Design review of a minibinder against a SecDF P1 head subdomain protein

The target is a SecDF P1 head subdomain-containing protein from Hyphomicrobiales, and the sequence used may be a single domain of it. The site combines nonpolar strand surfaces, flanking charged side chains and proline-bearing loops.

Target sequence: MRTRQIFAAALLAGLLPTHALADMLALSLAEAETMFNEASQKWEVVIRLDDDSAKAFAQFTQVHLQQQIKVMVDGEVLVTPMIRSPIYGGPLPIGGSESQAKSQDLAERLKSGRAILTVAPAE

Starting binder, 87 residues: MATREEIERDRRRRLELQRLVLRKLKRRFEEFAEEEGLGEEERRRLRRRAERDGRGAVAYALMHDPDYDDFEGLADKIVDMVIRFLR

Backbone model:
Amino acid sequence: MRTRQIFAAALLAGLLPTHALADMLALSLAEAETMFNEASQKWEVVIRLDDDSAKAFAQFTQVHLQQQIKVMVDGEVLVTPMIRSPIYGGPLPIGGSESQAKSQDLAERLKSGRAILTVAPAE
Amino acid sequence: MATREEIERDRRRRLELQRLVLRKLKRRFEEFAEEEGLGEEERRRLRRRAERDGRGAVAYALMHDPDYDDFEGLADKIVDMVIRFLR
């Protein structure tokens, strides 16, 4: 009797769906700050897109009217809102935490480009 | 699937909030511009940016909570964000 460790090589970690990457839009920021939201009691990260990204996001939201999208940082989905109108820029709260330090860290990583904000259709 | 009635209601609410935001923003922007001593050309440029940003923030805010009904509070928050980001 022997134990073969076939890595059950069926554990192919490379089965990432490539079609999701084709539909993703990465966004660059001009500003990112934290602001406390009294209603939710969270420190929200509020961003403003740079001009090129604001234009791209406006076109993206026009194409996806009445569809849900995923708003992600480094691939982690923060929210899945429904697009109800085109968005032509402005300060955008994109998430928040009860921890001021966690929200400040996210804002700094987004502003420096160490974390990447992306959007995609929710499917 | 959103119905025609739901879409039109969302549009009316968005435009109502937008009118409130732009009215409040007009006052707040002129105060900001005076405090900063902005010249006429810079004032015109930044006013247009502030108005664009106000409309965008309204559209974004109602995506997440389309039934939110404290428009005065939400408008105040939006205007604060817009003015803060002009600096």
């Amino acid at each position: 009797m022997r134990t073969r460790q076939i890595f059950a090589a069926a554990l192919l970690a490379g089965l990432l769906p490539t079609h999701a990457l084709a539909d993703m839009l990465a966004l660059s920021l001009a500003e990112a700050e934290t602001m406390f939201n009294e209603a939710s009691q969270k420190w929200e990260v509020v961003i403003r897109l740079d001009d090129d990204s604001a234009k791209a996001f406006a076109q993206f939201t026009q194409v996806h009217l009445q569809q849900q999208i995923k708003v992600m940082v480094d691939g982690e989905v923060l929210v899945t809102p429904m697009i109800r109108s085109p968005i032509y820029g402005g300060p955008l709260p994109i998430g928040g935490s009860e921890s001021q330090a966690k929200s400040q860290d996210l804002a700094e990583r987004l502003k420096s480009g160490r974390a990447i904000l992306t959007v995609a259709p929710a499917e | 699937m959103a119905t025609r009635e739901e879409i039109e209601r969302d549009r009316r609410r968005r435009l109502e909030l937008q009118r409130l935001v732009l009215r409040k923003l007009k006052r707040r922007f002129e105060e900001f511009a005076e405090e900063e001593g902005l010249g006429e050309e810079e004032r015109r440029r930044l006013r247009r940016r502030a108005e664009r940003d106000g409309r965008g923030a309204v559209a974004y805010a109602l995506m997440h909570d389309p039934d939110y009904d404290d428009f005065e509070g939400l408008a105040d928050k939006i205007v604060d964000m817009v003015i803060r980001f002009l600096r």

All structures and binding effects described here are predicted by computation, and none is measured experimentally.

At the start, binder helix 2 lies along the target stretch from Val79 to Pro93. Helix 3 covers the strands carrying target Met35 and Val46, while helix 1 reaches target Gln66, Arg84 and Ser85. Each round modifies the incumbent, the best design so far.

The first round changes binder Arg84 to Glu, which is predicted to weaken binding. Both side chains rest against target Met35 from helix 3, but a salt bridge to target Glu33 becomes a pairing of negative charges. That repulsion is the likely cost, and the arginine stays.

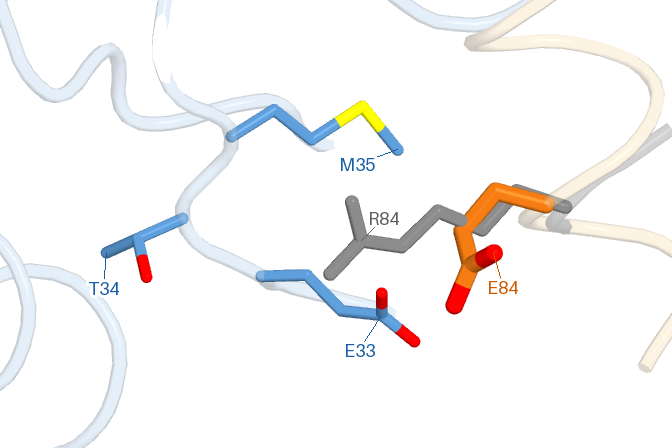
Binder Arg84 to Glu, with the old side chain gray, the new one orange, and target Glu33, Thr34 and Met35 blue. In every panel, a dashed line is a polar contact in that particular model; only those that persist from model to model count as bonds in the text.

Binder Met63 to Tyr, in helix 2, ranks lower and is dropped. The tyrosine keeps methionine's contacts with target Pro81 and Met82 but loses Ile83 and Ile87. Other contacts also go, including the hydrogen bond from binder Asp53 to the target Gly90 backbone, suggesting that the rigid ring disturbs how the helix sits.

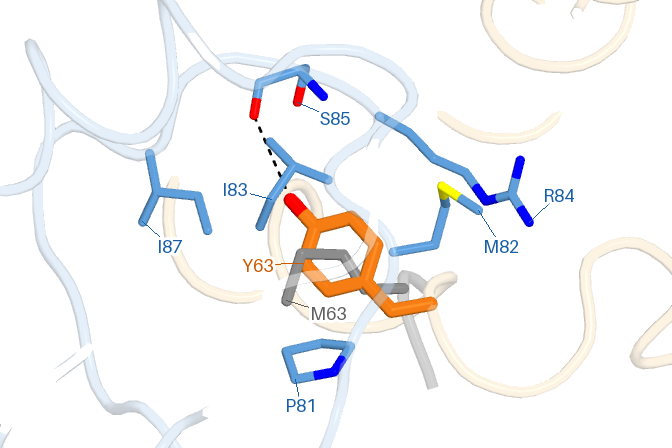
Binder Met63 to Tyr, beside target Pro81, Met82, Ile83 and Ile87.

With binder Lys77 to His, computed binding goes up. This helix 3 position trades a salt bridge with target Glu44 for a hydrogen bond to it, and adds packing against target Asn37. The compact polar ring appears to suit that pair, although binder Tyr60 loses touch with target Ile87. His77 joins the incumbent.

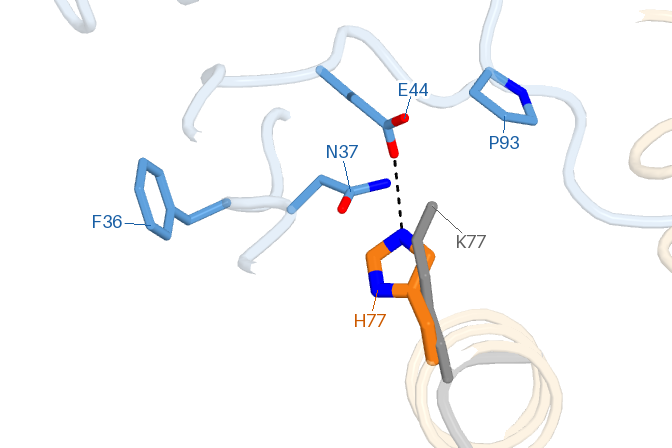
Binder Lys77 to His, near target Asn37 and Glu44.

Binder Phe85 to Glu gives a much poorer predicted binder and is discarded. From helix 3, the phenylalanine spans target Glu31, Glu33, Val46, Ile47, Arg48 and Pro91. Glutamate packs only against the last two, forming a salt bridge with Arg48 while bringing like charge close to Glu33. The new ion pair seems a poor exchange for broad coverage of the strands.

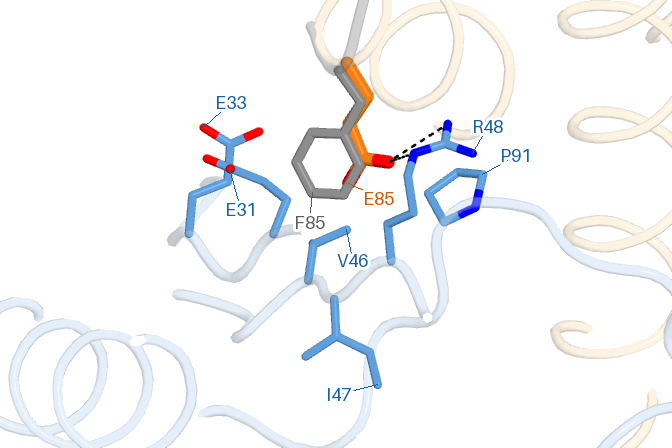
Binder Phe85 to Glu, over target Glu31, Glu33, Val46 and Arg48.

Changing binder Ala57 to Leu sends computed binding sharply down, so alanine remains. Either residue meets target Pro91 from helix 2, but with leucine, binder Val82 leaves that proline and binder Pro66 leaves target Arg84. The larger side chain probably wedges apart surfaces that fit closely.

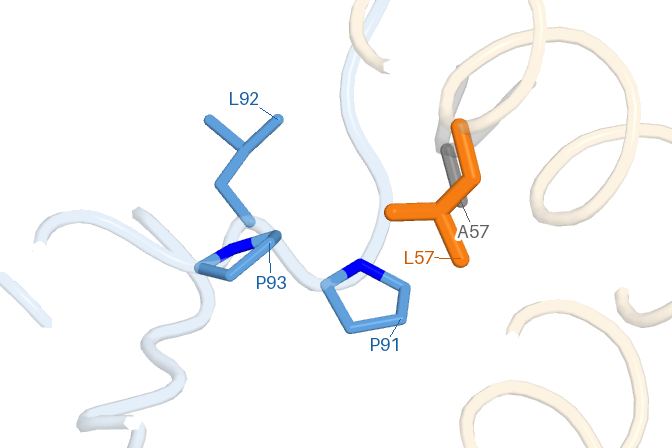
Binder Ala57 to Leu, facing target Pro91, Leu92 and Pro93.

Binder Tyr60 to Trp is predicted to strengthen binding. In helix 2, tyrosine lies against target Leu92 and Pro93 and hydrogen bonds to the Pro93 backbone. Tryptophan keeps that bond and the Leu92 contact, and exchanges the Pro93 packing for target Phe57, Val71, Pro81 and Ile87. The indole plausibly fills a hydrophobic pocket while still supplying a hydrogen bond donor. Trp60 is carried forward.

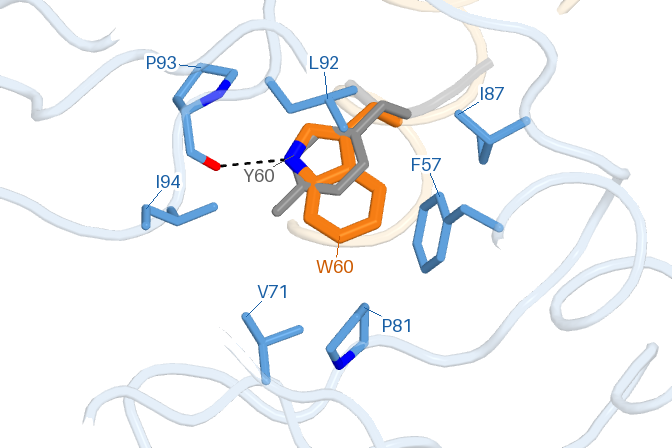
Binder Tyr60 to Trp, among target Phe57, Val71, Pro81, Ile87, Leu92 and Pro93.

The design with binder Met81 to Arg ranks lower and is set aside. This helix 3 position gains a salt bridge to target Glu44 and still touches Met35, Pro91 and Pro93, but loses Val46. Binder Trp60 also slips from target Val71. A charged group seems ill suited to this largely nonpolar patch.

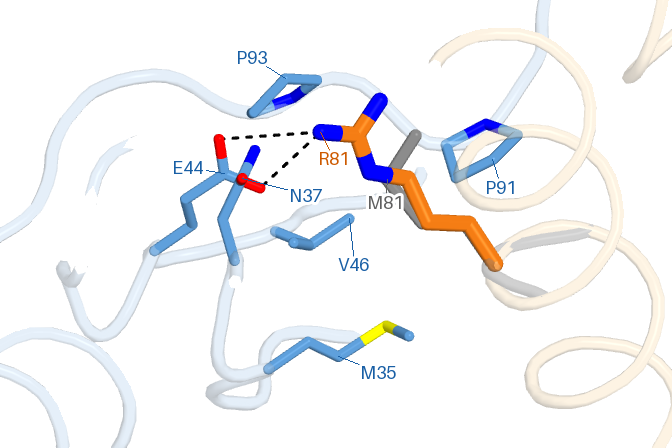
Binder Met81 to Arg, with target Met35, Glu44, Val46, Pro91 and Pro93.

Binder His64 to Phe leaves computed binding about level. Both rings lie against target Val79 and Pro81 from helix 2, and the incumbent keeps its histidine.

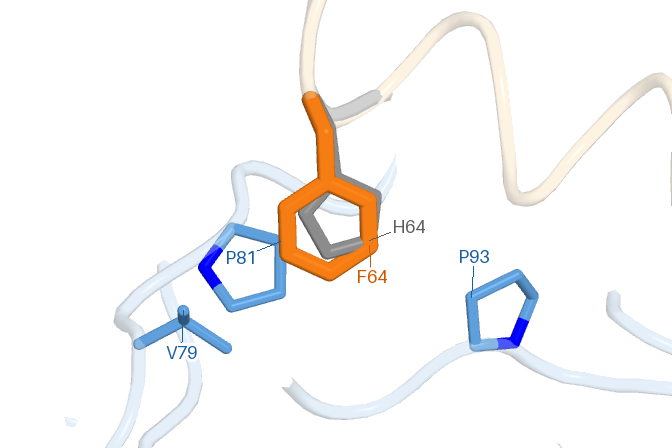
Binder His64 to Phe, next to target Val79 and Pro81.

The next round combines binder Arg52 to His, Met81 to Leu and Val82 to Phe, and ranks far lower. His52 settles against target Tyr88, which arginine only grazes, while Leu81 and Phe82 keep their predecessors' partners. Nearby, binder Asp53 loses its hydrogen bond to target Gly90 and its packing against Pro91. Crowding around that loop is possible, but no single substitution can be blamed, and none is kept.

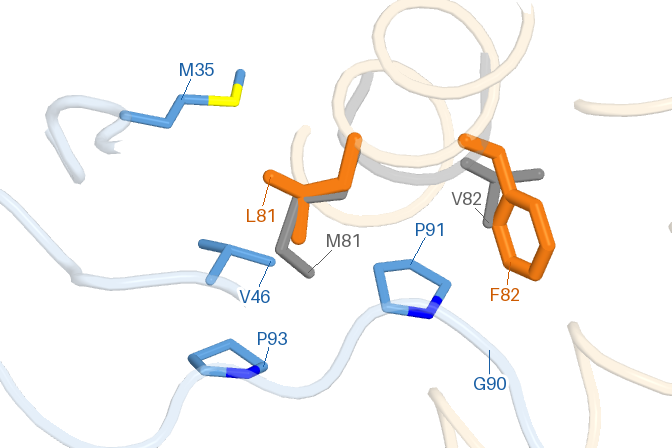
Binder Met81 to Leu and Val82 to Phe, with target Met35, Val46, Gly90 and Pro91.

Binder Leu62 to Met makes little predicted difference and is not adopted. Leucine at this helix 2 position has no consistent target contact, and methionine merely brushes target Arg84.

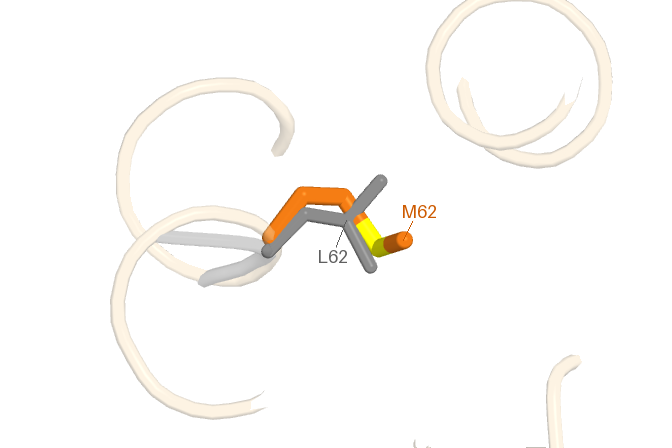
Binder Leu62 to Met, with no target residue near enough to draw.

Binder Asp10 to Asn, in helix 1, ranks about even with the incumbent, which stands. Packing against target Arg84 survives while the salt bridge to it disappears, so that charge pairing appears to contribute little.

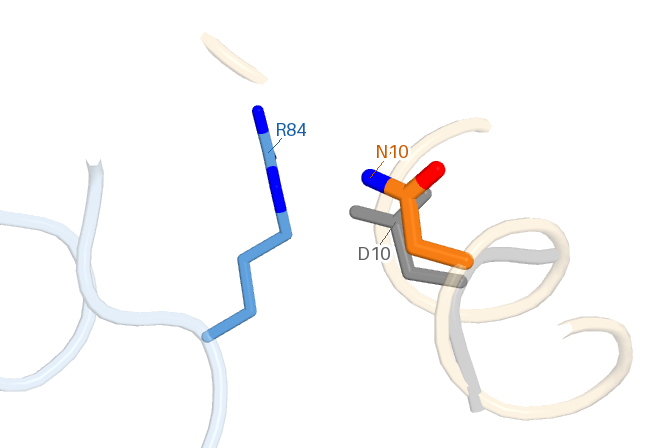
Binder Asp10 to Asn, beside target Arg84.

Together, binder Ile7 to Arg, Asp10 to Glu and Trp60 to His are predicted to weaken binding greatly. Arg7 still meets target Gln66, and Glu10 still pairs with target Arg84. His60, however, loses target Phe57, Val71 and Pro81, and its hydrogen bond moves from the backbone of Pro93 to that of Pro91. An underfilled pocket is a reasonable explanation, though this round does not isolate it. The incumbent is unchanged.

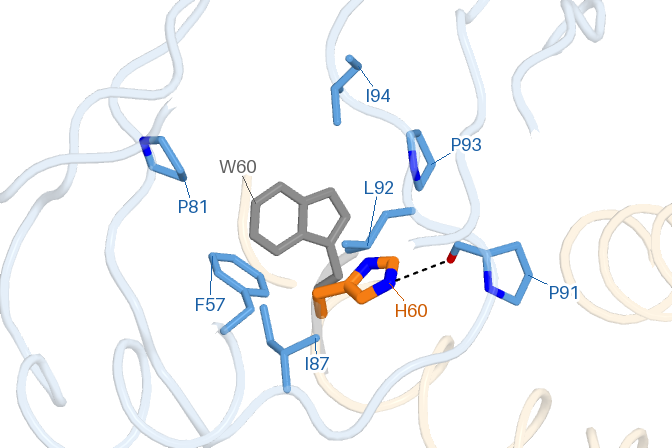
Binder Trp60 to His, among target Phe57, Ile87, Pro91, Leu92 and Pro93.

Binder Ile7 to Ala, Arg14 to Phe and Met81 to Ile make a far poorer predicted binder and are dropped. The two helix 1 positions let go of target Gln66 and Ser85. Ile81 holds target Met35, Val46 and Pro91 but misses Pro93, and binder Ala57 parts from target Pro91. The cost could come from helix 1, the branched isoleucine, or both.

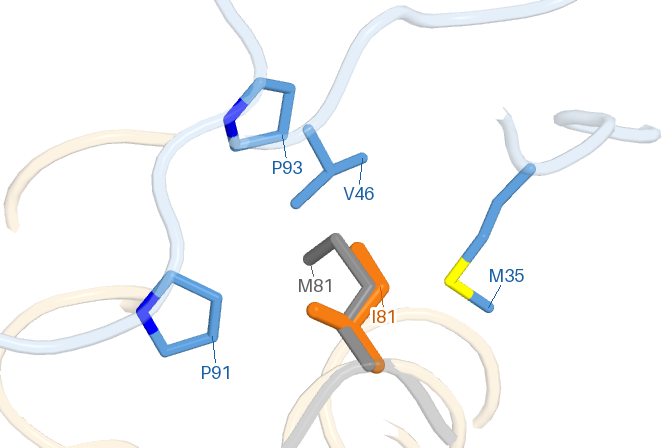
Binder Met81 to Ile, against target Met35, Val46, Pro91 and Pro93.

With binder Ala2 to Pro, computed binding is essentially unchanged. A glancing contact between this loop position and target Gln66 becomes steady packing, without evident benefit, and alanine stays.

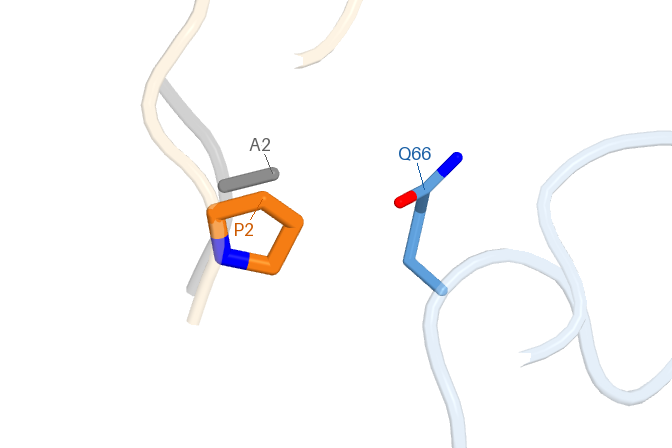
Binder Ala2 to Pro, near target Gln66.

Binder Asp10 to Asn, Met63 to Ala and His64 to Phe together rank higher, and all three enter the incumbent. Asn10 touches target Arg84 without a salt bridge, and Phe64 retains target Val79 and Pro81. Position 63 gives up packing against target Met82 through Ser85 and Ile87, and instead forms a backbone-to-backbone hydrogen bond with Met82. The backbone of binder Leu62 also bonds to target Arg84. A small side chain may let the helix approach this loop more closely. Since the other two substitutions are neutral individually, Ala63 is the likely contributor, though it may depend on their presence.

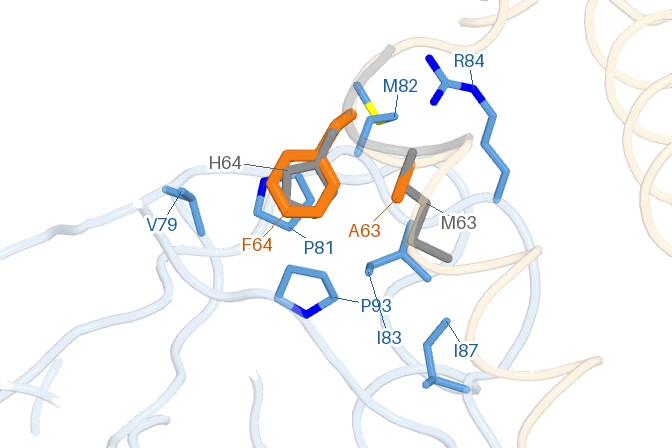
Binder Met63 to Ala and His64 to Phe, along target Val79, Pro81, Met82 and Arg84.

Computed binding goes down with binder Ile7 to Ser, Ala63 to Phe and Pro66 to Trp, so the incumbent holds. Phe63 keeps the backbone bond to target Met82, adds one to target Arg84 and packs widely along the loop. However, binder positions 7, 66 and 14 lose their packing against target Gln66, Arg84 and Ser85, respectively. Those losses may outweigh the gains, or the ring itself may be unhelpful.

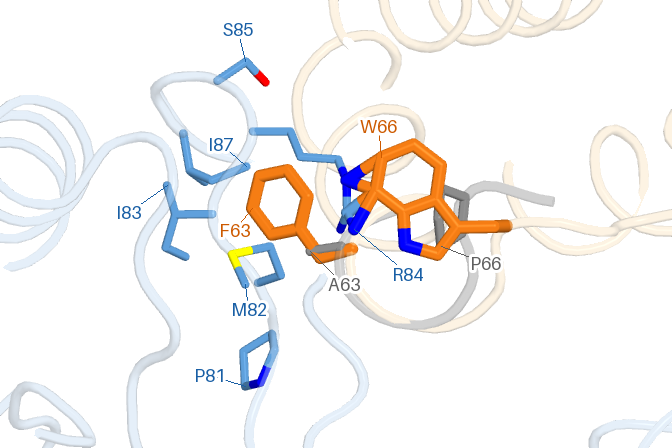
Binder Ala63 to Phe and Pro66 to Trp, with target Pro81 through Ser85 and Ile87.

Binder Leu62 to Phe, His77 to Glu and Phe85 to Met rank alongside the incumbent and do not replace it. Position 62 keeps its backbone bond to target Arg84. Glu77 loses the hydrogen bond to target Glu44 and scarcely reaches Asn37, while Met85 covers the phenylalanine's partners plus target Met35 and Pro91. Gains and losses may cancel, but their separate sizes are unknown.

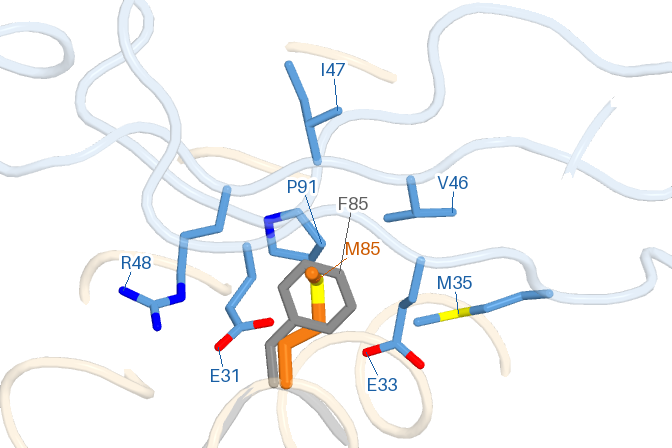
Binder Phe85 to Met, over target Glu33, Met35, Val46, Arg48 and Pro91.

Binder Phe64 to Asp, His77 to Thr and Met81 to His are predicted to weaken binding and are not retained. Asp64 loses target Val79 and only skims Pro81, Thr77 loses target Asn37 and Glu44, and His81 loses target Pro93. Contact thins at every changed position, so any of them could contribute.

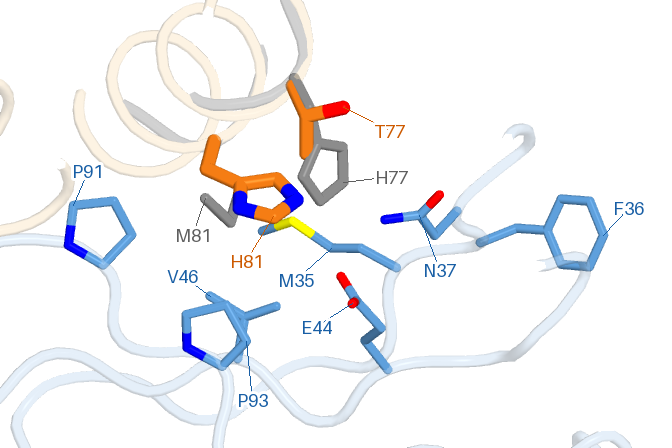
Binder Met81 to His and His77 to Thr, near target Met35, Asn37, Glu44, Val46 and Pro93.

The best design overall carries binder Asp10 to Asn, Tyr60 to Trp, Met63 to Ala, His64 to Phe and Lys77 to His. It ranks far higher than the start, and its interface is predicted with confidence.

Final binder sequence: MATREEIERNRRRRLELQRLVLRKLKRRFEEFAEEEGLGEEERRRLRRRAERDGRGAVAWALAFDPDYDDFEGLADHIVDMVIRFLR

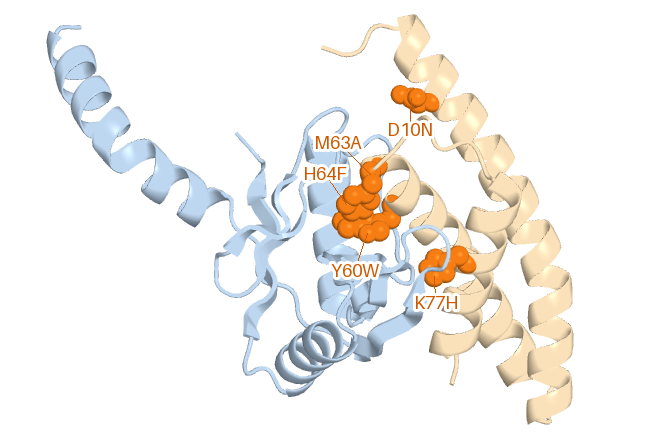
The whole final complex, with the target pale blue, the binder pale orange and side chains that differ from the start as orange spheres.

The predictions favor an interface carried by binder helices 2 and 3. On helix 2, they favor tryptophan at position 60, reaching target Phe57 and Val71 while bonding to the Pro93 backbone. Its neighbors do best small: alanine at 57 against target Pro91 and, in the company of Asn10 and Phe64, alanine at 63 against the target Met82 loop. Either histidine or phenylalanine serves at 64.

On binder helix 3, the predictions favor histidine at 77 by target Asn37 and Glu44, flexible nonpolar methionine at 81, arginine at 84 opposite target Glu33, and a broad hydrophobic side chain at 85, where methionine may be an alternative to phenylalanine. Binder Ile7, Arg14, Asp53 and Pro66 seem worth preserving, on less direct evidence. The predictions disfavor bulk at binder position 57, tyrosine at 63, negative charge at 84, and trading nonpolar packing at 81 or 85 for a salt bridge.